The target is a curlin-associated protein from Hymenobacter, or possibly one domain of it.

Target sequence: MKKLLNSAALLVALLLLLQPARAQQASDDDELGGASALVRRVGSLDEVRQLLATPGTRNQAMLVQQGNANRLTVDQQALTGSASNLVQLEQIGDYNLLNVQQQGSGLEQRVVQQGNGNEVASRMRGSEVESVISQSGNANRVQQDLNVNQRTYVIEQTGGRNELIQRENSQGTPVGYEVRMTGNMRVVIEHGP

The site consists mainly of strands near the target's C-terminus and their neighboring loops. A 63-residue minibinder pairs with these strands through backbone hydrogen bonds.

Starting binder: GEAKVTEFVANDEAGSLKAEITEKGKLRFTFVPDEDDDVVVNVSIKTDDGEIHHFKITIEKLD

Modelled complex:
Amino acid sequence: MKKLLNSAALLVALLLLLQPARAQQASDDDELGGASALVRRVGSLDEVRQLLATPGTRNQAMLVQQGNANRLTVDQQALTGSASNLVQLEQIGDYNLLNVQQQGSGLEQRVVQQGNGNEVASRMRGSEVESVISQSGNANRVQQDLNVNQRTYVIEQTGGRNELIQRENSQGTPVGYEVRMTGNMRVVIEHGP
Amino acid sequence: GEAKVTEFVANDEAGSLKAEITEKGKLRFTFVPDEDDDVVVNVSIKTDDGEIHHFKITIEKLD
Repeated sequence: MKKLLNSAALLVALLLLLQPARAQQASDDDELGGASALVRRVGSLDEVRQLLATPGTRNQAMLVQQGNANRLTVDQQALTGSASNLVQLEQIGDYNLLNVQQQGSGLEQRVVQQGNGNEVASRMRGSEVESVISQSGNANRVQQDLNVNQRTYVIEQTGGRNELIQRENSQGTPVGYEVRMTGNMRVVIEHGP
Repeated sequence: GEAKVTEFVANDEAGSLKAEITEKGKLRFTFVPDEDDDVVVNVSIKTDDGEIHHFKITIEKLD
């Protein structure tokens, strides 16, 4: 098992061992890859608050895992200036997969996976973009490719077997949106060239 | 910052997509399970600066 921190001398991931089951299982659920920011489990809410409040040009990640066989990978590459990139990721349940890549500044990704076999693969490029993804249920999947600036996207999947493929490459006036899916469908949203 | 959406037009023949503008001018897509075949919905929206945006949305029911 490997744990790797990406790019961020100040990237401190606090893995809260809030659940005895995790103790549980340090070897099986909490994993950060080499191209991704690696985050240790921590059990202190105050430490999380300090990380989120830390100003600067550093990448920041808050990661929480509860359950079995959950996997996550975070890769944050800050491109310039003082703007931080942030991920706030939570997996509750079993066999959830989460891959987040950020290349830019002021990028924020928040993901909650609650249930089993849910997947998120997200790539964000640009500046000042917020993405919020919530999966509640089983076998839901988001594949997100954002190359945009200055907007917010919210994705809610409930039930099961929801698949969203989101491709955003619009450079005009920033337009964000919310997506709601309730099961058994595959949706592709394309905006921009 | 993010612009507000003031108008939209969607050619949703199957009724699989509900597009709406929230109180705060935010665009929301709600996808409803449907008995129909795959559908492509073209959505055009107008922001408060008058710019037009075009979305192509492809919807496939599973099973």

All structures and binding effects here come from computation, not measurement.

Q: Is predicted binding enhanced by the binder mutations F31->Y, F55->Y and E60->G?

A: No, it is greatly diminished relative to the starting design. All three sit on strands. Y31 still lies against target V179, M185, V187 and I189 but loses M181, and its hydroxyl may suit this nonpolar patch poorly. Y55 keeps target Y177 and H191, while G60 gives up a salt bridge to target R186. Any of the three could be responsible.

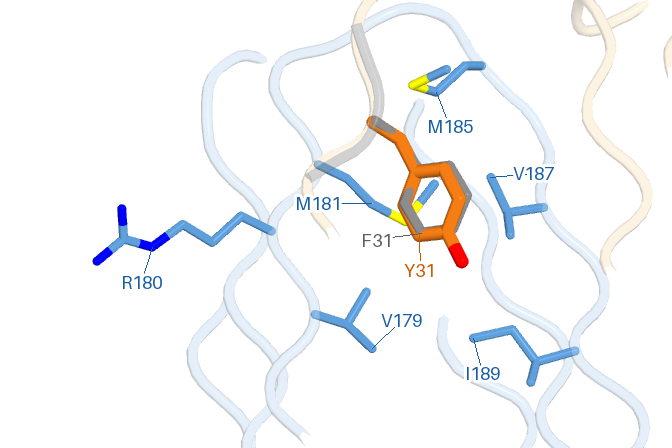
F31->Y beside target V179, M181, M185, V187 and I189, with the old side chain gray, the new one orange and target residues blue. The close-ups each come from a single predicted structure, whose polar contacts are dashed; the discussion ignores those that don't recur across predictions.

Q: Is predicted binding diminished in the K56->L mutant?

A: No, it is about the same, and the starting design stays. This strand 5 position bonds to target E190 through its backbone, which leucine does too. Added side-chain contact with E190 brings no evident benefit.

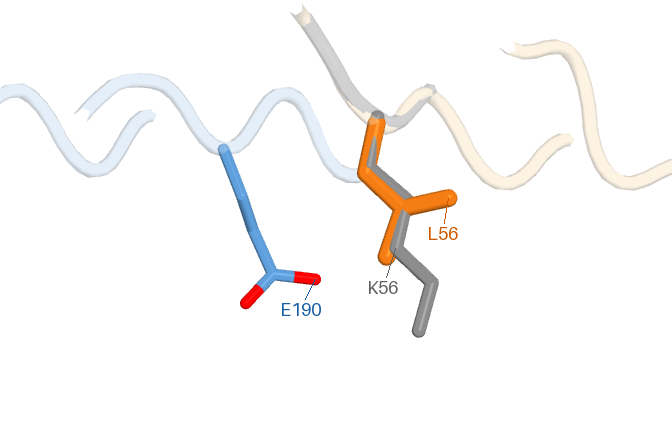
K56->L beside target E190.

Q: Does L27->A undermine the modelled binding of the best design so far?

A: No, it builds on it, and this mutant becomes the best design so far. On strand 3, alanine loses leucine's contact with target Y177 but keeps the backbone bond to E178. Binder F31 gains hydrogen bonds to target T182, and binder P33 reaches target M185, although some contacts around target G172 to V175 go. A smaller side chain may let the strand settle more comfortably.

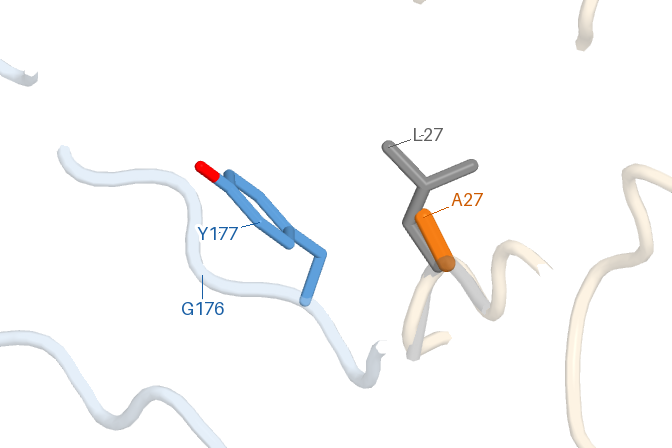
L27->A near target G176 and Y177.

Q: Does T58->R help or hurt predicted binding?

A: It hurts. Both residues bond to the backbone of target V188 from strand 5, but only threonine rests against that valine. Binder F31 also loses its bonds to target T182. A short, branched side chain probably suits this spot better than a long, charged one.

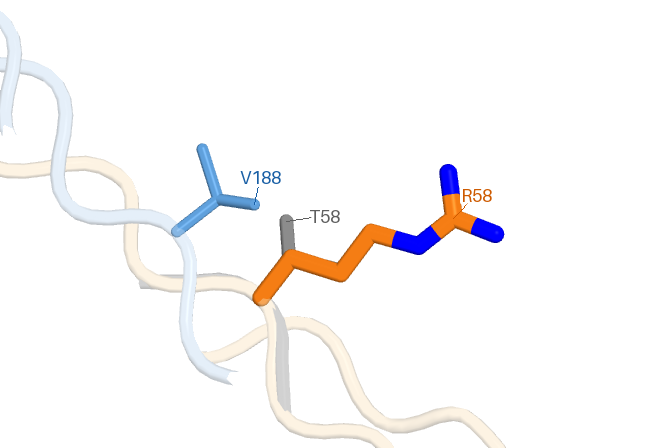
T58->R beside target V188.

Q: Were the binder to carry A27->W, R28->K and F55->W, how would it fare?

A: Likely worse than the best design so far. On strand 3, W27 adds bulk without new contacts, and K28 lacks arginine's salt bridge to target E178. On strand 5, W55 keeps target Y177 and H191, reaches V175 and hydrogen-bonds to E168. Those gains do not rescue the combination, and the individual effects cannot be separated.

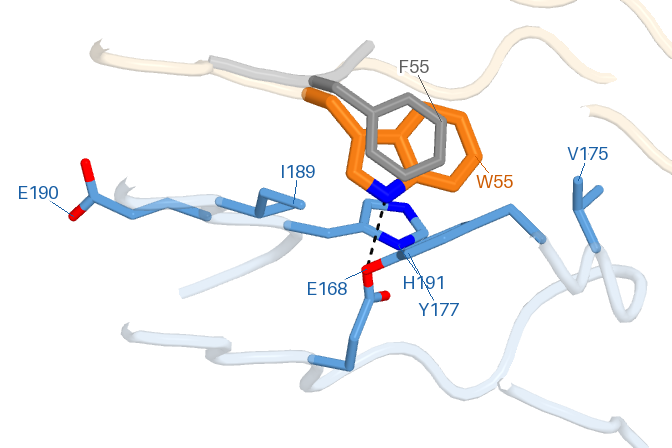
F55->W among target E168, V175, Y177 and H191.

Q: Is predicted binding enhanced by E2->K, I59->V and E60->R?

A: No, it is diminished. In the N-terminal loop, E2 lies against target R151 and hydrogen-bonds to the backbone of T152 and G176, whereas K2 holds no lasting contact. On strand 5, V59 still meets target V187, but R60 forfeits the salt bridge to target R186. Both charge reversals put positive residues near target arginines, a plausible cost, though neither is tested alone.

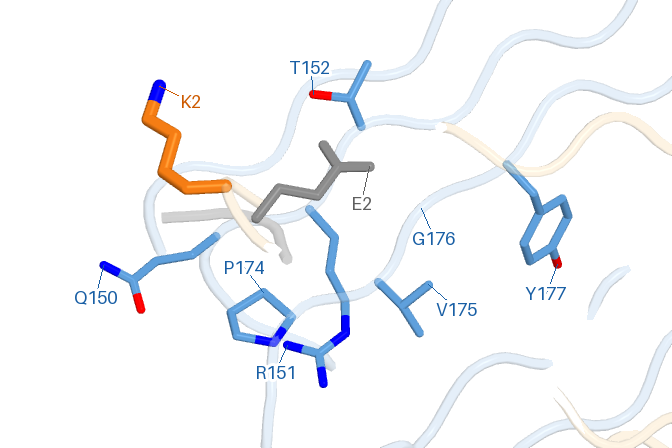
E2->K near target R151, T152 and G176.

Q: Is predicted binding diminished in the F55->A mutant?

A: Yes, diminished. Phenylalanine reaches from strand 5 to both target Y177 and H191, while alanine touches only H191. Binder H53 gains hydrogen bonds, but apparently these cannot replace an aromatic ring against the tyrosine.

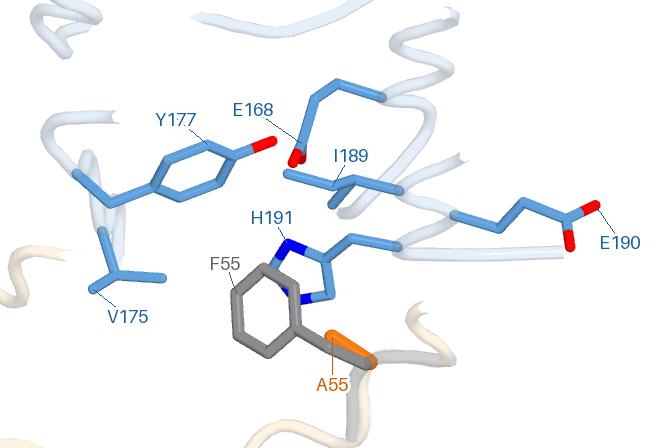
F55->A near target Y177 and H191.

Q: Does H53->D undermine the modelled binding of the best design so far?

A: Yes, it undermines it. On strand 5, histidine covers target T173 and V175. Aspartate leaves both and hydrogen-bonds to target H191 instead. A small, charged group is probably a poor substitute for a ring beside valine.

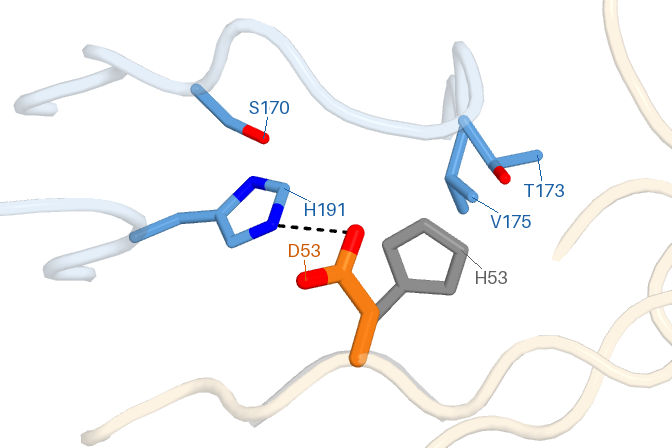
H53->D near target T173, V175 and H191.

Q: Does L62->E help or hurt predicted binding?

A: It hurts. In the C-terminal loop, glutamate keeps leucine's contacts with target R161, N184 and M185, but brings a negative charge close to target E163. Repulsion is a reasonable explanation, and binder F31 and P33 also lose their hold on target T182 and M185, respectively.

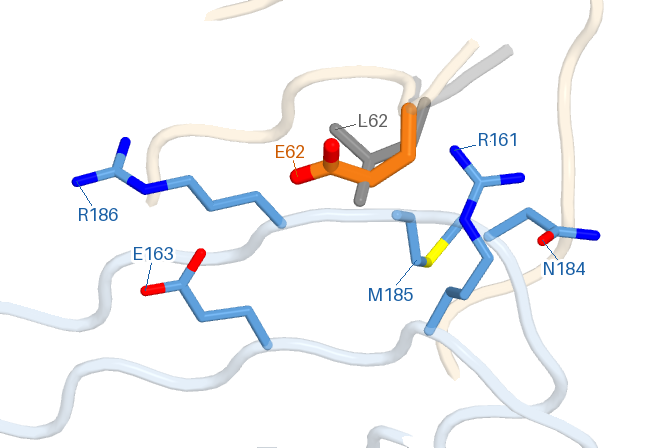
L62->E among target R161, E163, N184 and M185.

Q: Were the binder to carry D63->S, how would it fare?

A: Likely worse than the best design so far. The last residue keeps its backbone hydrogen bond to target R161, so its own contacts do not explain the drop. Farther away, binder F31 loses a bond to target T182, and binder P33 leaves target M185.

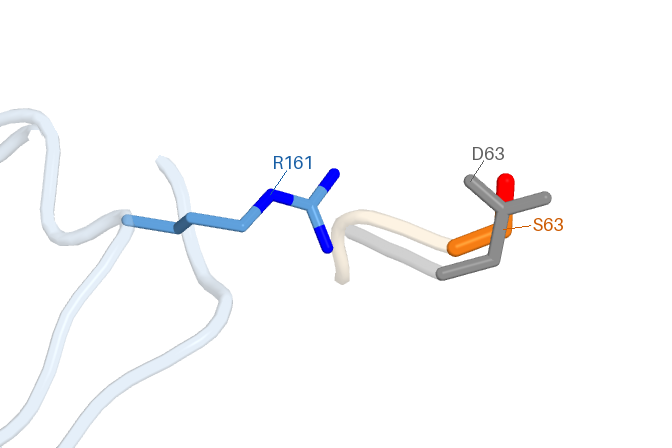
D63->S beside target R161.

Q: Is predicted binding enhanced by E13->P, K26->R and T47->V?

A: Yes, enhanced, and all three carry forward in the new best design so far. Loop position 13 has no lasting target contact before or after. On strand 3, lysine touches target Y177 and bonds to the T152 backbone; arginine instead spreads across T152, G176, Y177 and E178, forming a salt bridge with E178. On strand 4, valine adds target T173 to threonine's contact with V175. Broader packing and charge pairing may outweigh the backbone bonds that binder F31 loses, but no single mutation can be credited.

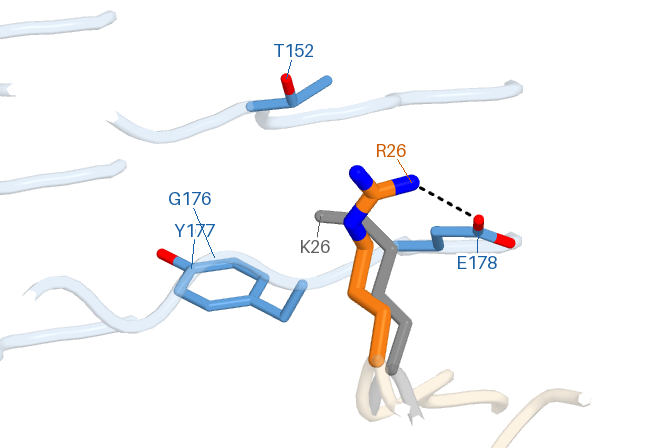
K26->R beside target T152, G176, Y177 and E178.

Q: Is predicted binding diminished by T22->A, I57->V and E60->L?

A: Yes, diminished. Position 22, on strand 2, only grazes target E178 either way. On strand 5, V57 still meets target I189, and L60 touches target R186 without a salt bridge. Each mutant replacing E60 has fared worse, which suggests the charge pair matters, although other mutations always accompany its loss.

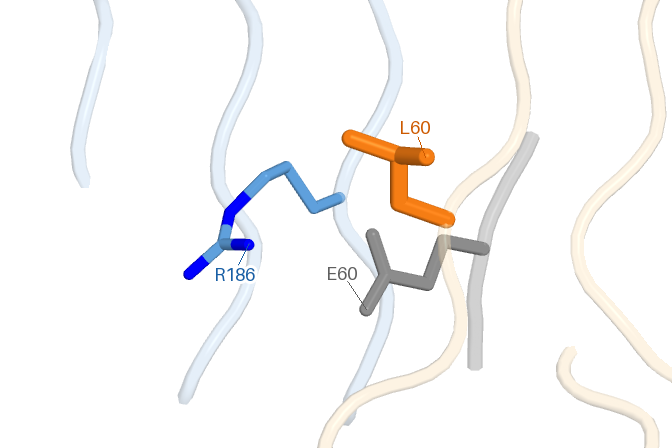
E60->L beside target R186.

Q: Do F29->W, D49->N and L62->Q undermine the modelled binding of the best design so far?

A: No, the mutant keeps pace, though it is not adopted. On strand 3, W29 retains target Y177 and adds I189. In the loops, N49 preserves the hydrogen bond to target T173, while Q62 loses target R161 but keeps N184, M185 and R186. Unlike glutamate, glutamine brings no charge toward target E163. Each change may be tolerated, or their effects may cancel.

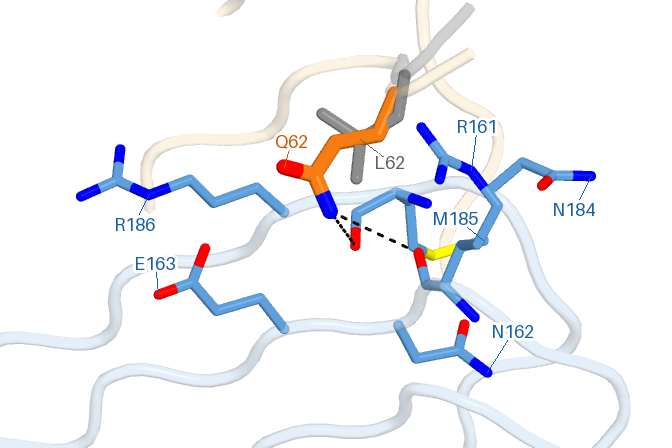
L62->Q near target R161, E163, N184, M185 and R186.

Q: Do G1->M, R26->K and I59->V help or hurt predicted binding?

A: They hurt badly. The first residue only brushes target Q150 and P174 in either form, and V59 on strand 5 keeps target V187. On strand 3, K26 regains the bond to the target T152 backbone but loses the E178 salt bridge. This fits a preference for arginine without isolating it.

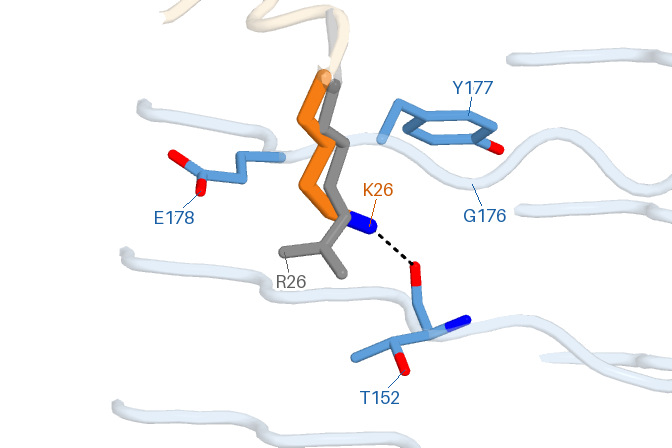
R26->K beside target T152, G176, Y177 and E178.

Q: Were the binder to carry L62->I, how would it fare?

A: Likely on par with the best design so far, which stays. Isoleucine loses target R161 but keeps N184, M185 and R186, along with the backbone bond to N184. This loop position seems to accept another neutral side chain of similar size.

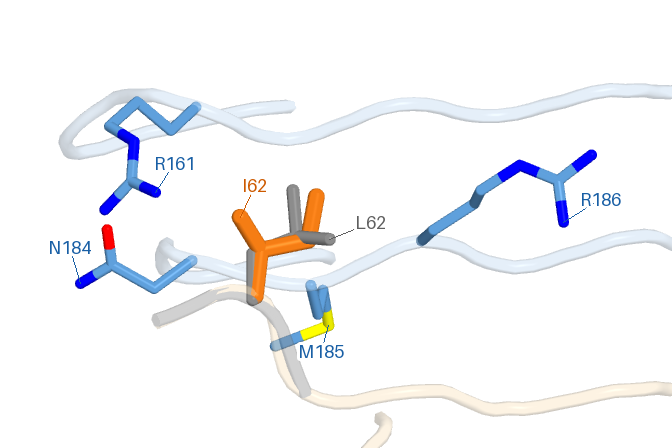
L62->I near target R161, N184, M185 and R186.

Q: Is predicted binding enhanced in the D63->N mutant?

A: No, it is essentially unaltered, and the mutation is not kept. The terminal backbone bond to target R161 persists. Asparagine resembles aspartate in shape but is neutral, so lost charge alone is unlikely to explain the earlier serine result.

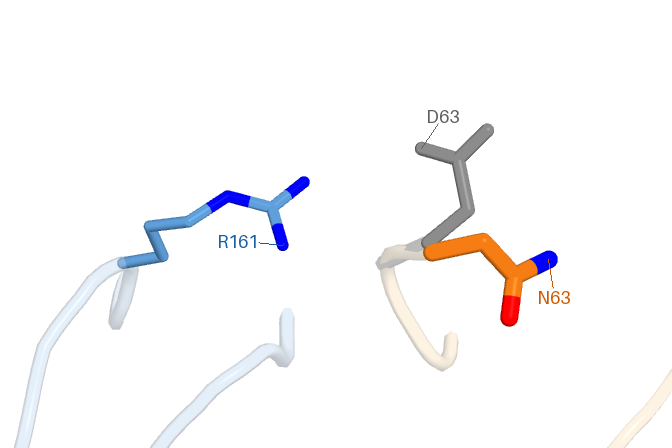
D63->N beside target R161.

Q: Is predicted binding diminished in the L62->F mutant?

A: Yes, diminished. Phenylalanine keeps all of leucine's target partners, R161, N184, M185 and R186, while binder F31 shifts from target M181 toward I189. The ring may be too bulky for this loop position, although the contacts give no clear cause.

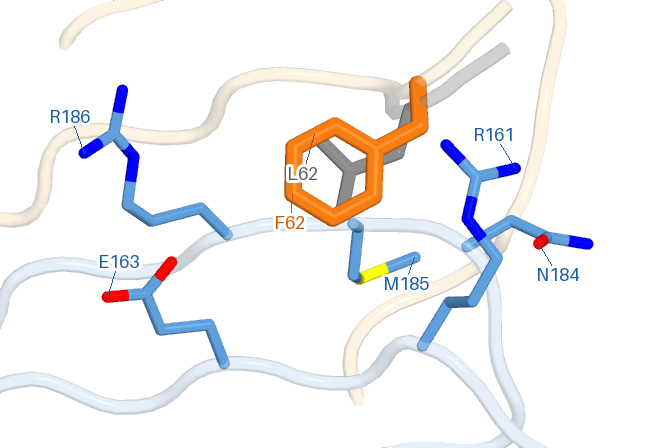
L62->F among target R161, N184, M185 and R186.

Q: Does A3->I undermine the modelled binding of the best design so far?

A: Yes, severely. Isoleucine touches target T173 but loses alanine's backbone bond to P174. Neighboring binder E2 also loses contacts with target Q150, R151 and T152. The larger, branched side chain probably dislodges the N-terminal loop.

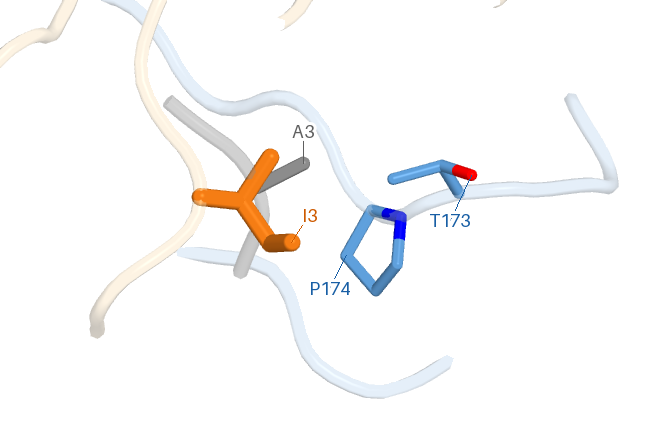
A3->I near target T173 and P174.

The best design overall carries E13->P, K26->R, L27->A and T47->V. It is predicted to bind better than the starting design, with a confidently modelled interface.

Final binder: GEAKVTEFVANDPAGSLKAEITEKGRARFTFVPDEDDDVVVNVSIKVDDGEIHHFKITIEKLD

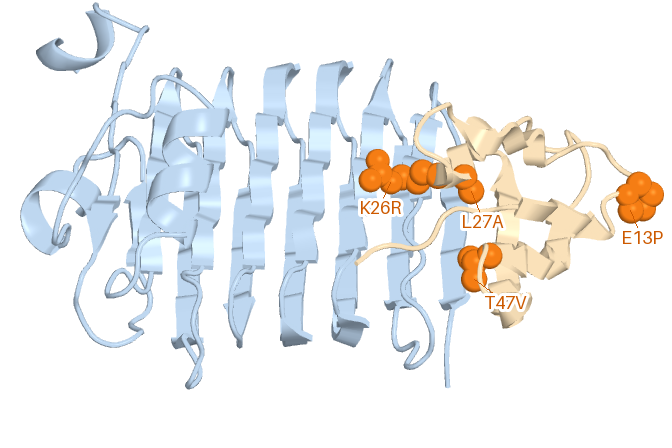
The final complex, with the target pale blue, the binder pale orange and side chains that differ from the start as orange spheres.

The predictions favor a binder whose strands 3 and 5 pair with the target backbone around E178 to R180 and R186 to E190. Binder F29, F31, I57 and I59 cover the target's aromatic and nonpolar residues there. Single mutations support small side chains at binder positions 3 and 27, rings at 53 and 55, threonine at 58, a medium-sized neutral residue at 62, and aspartate or asparagine at 63.

With less certainty, because they were changed only in groups, the predictions favor binder R26 and R28 against target E178, binder E60 against target R186, binder E2 near target R151, and binder V47 over target T173 and V175. They argue against bulk at binder positions 3 and 62, arginine at 58, and negative charge at 53 or 62.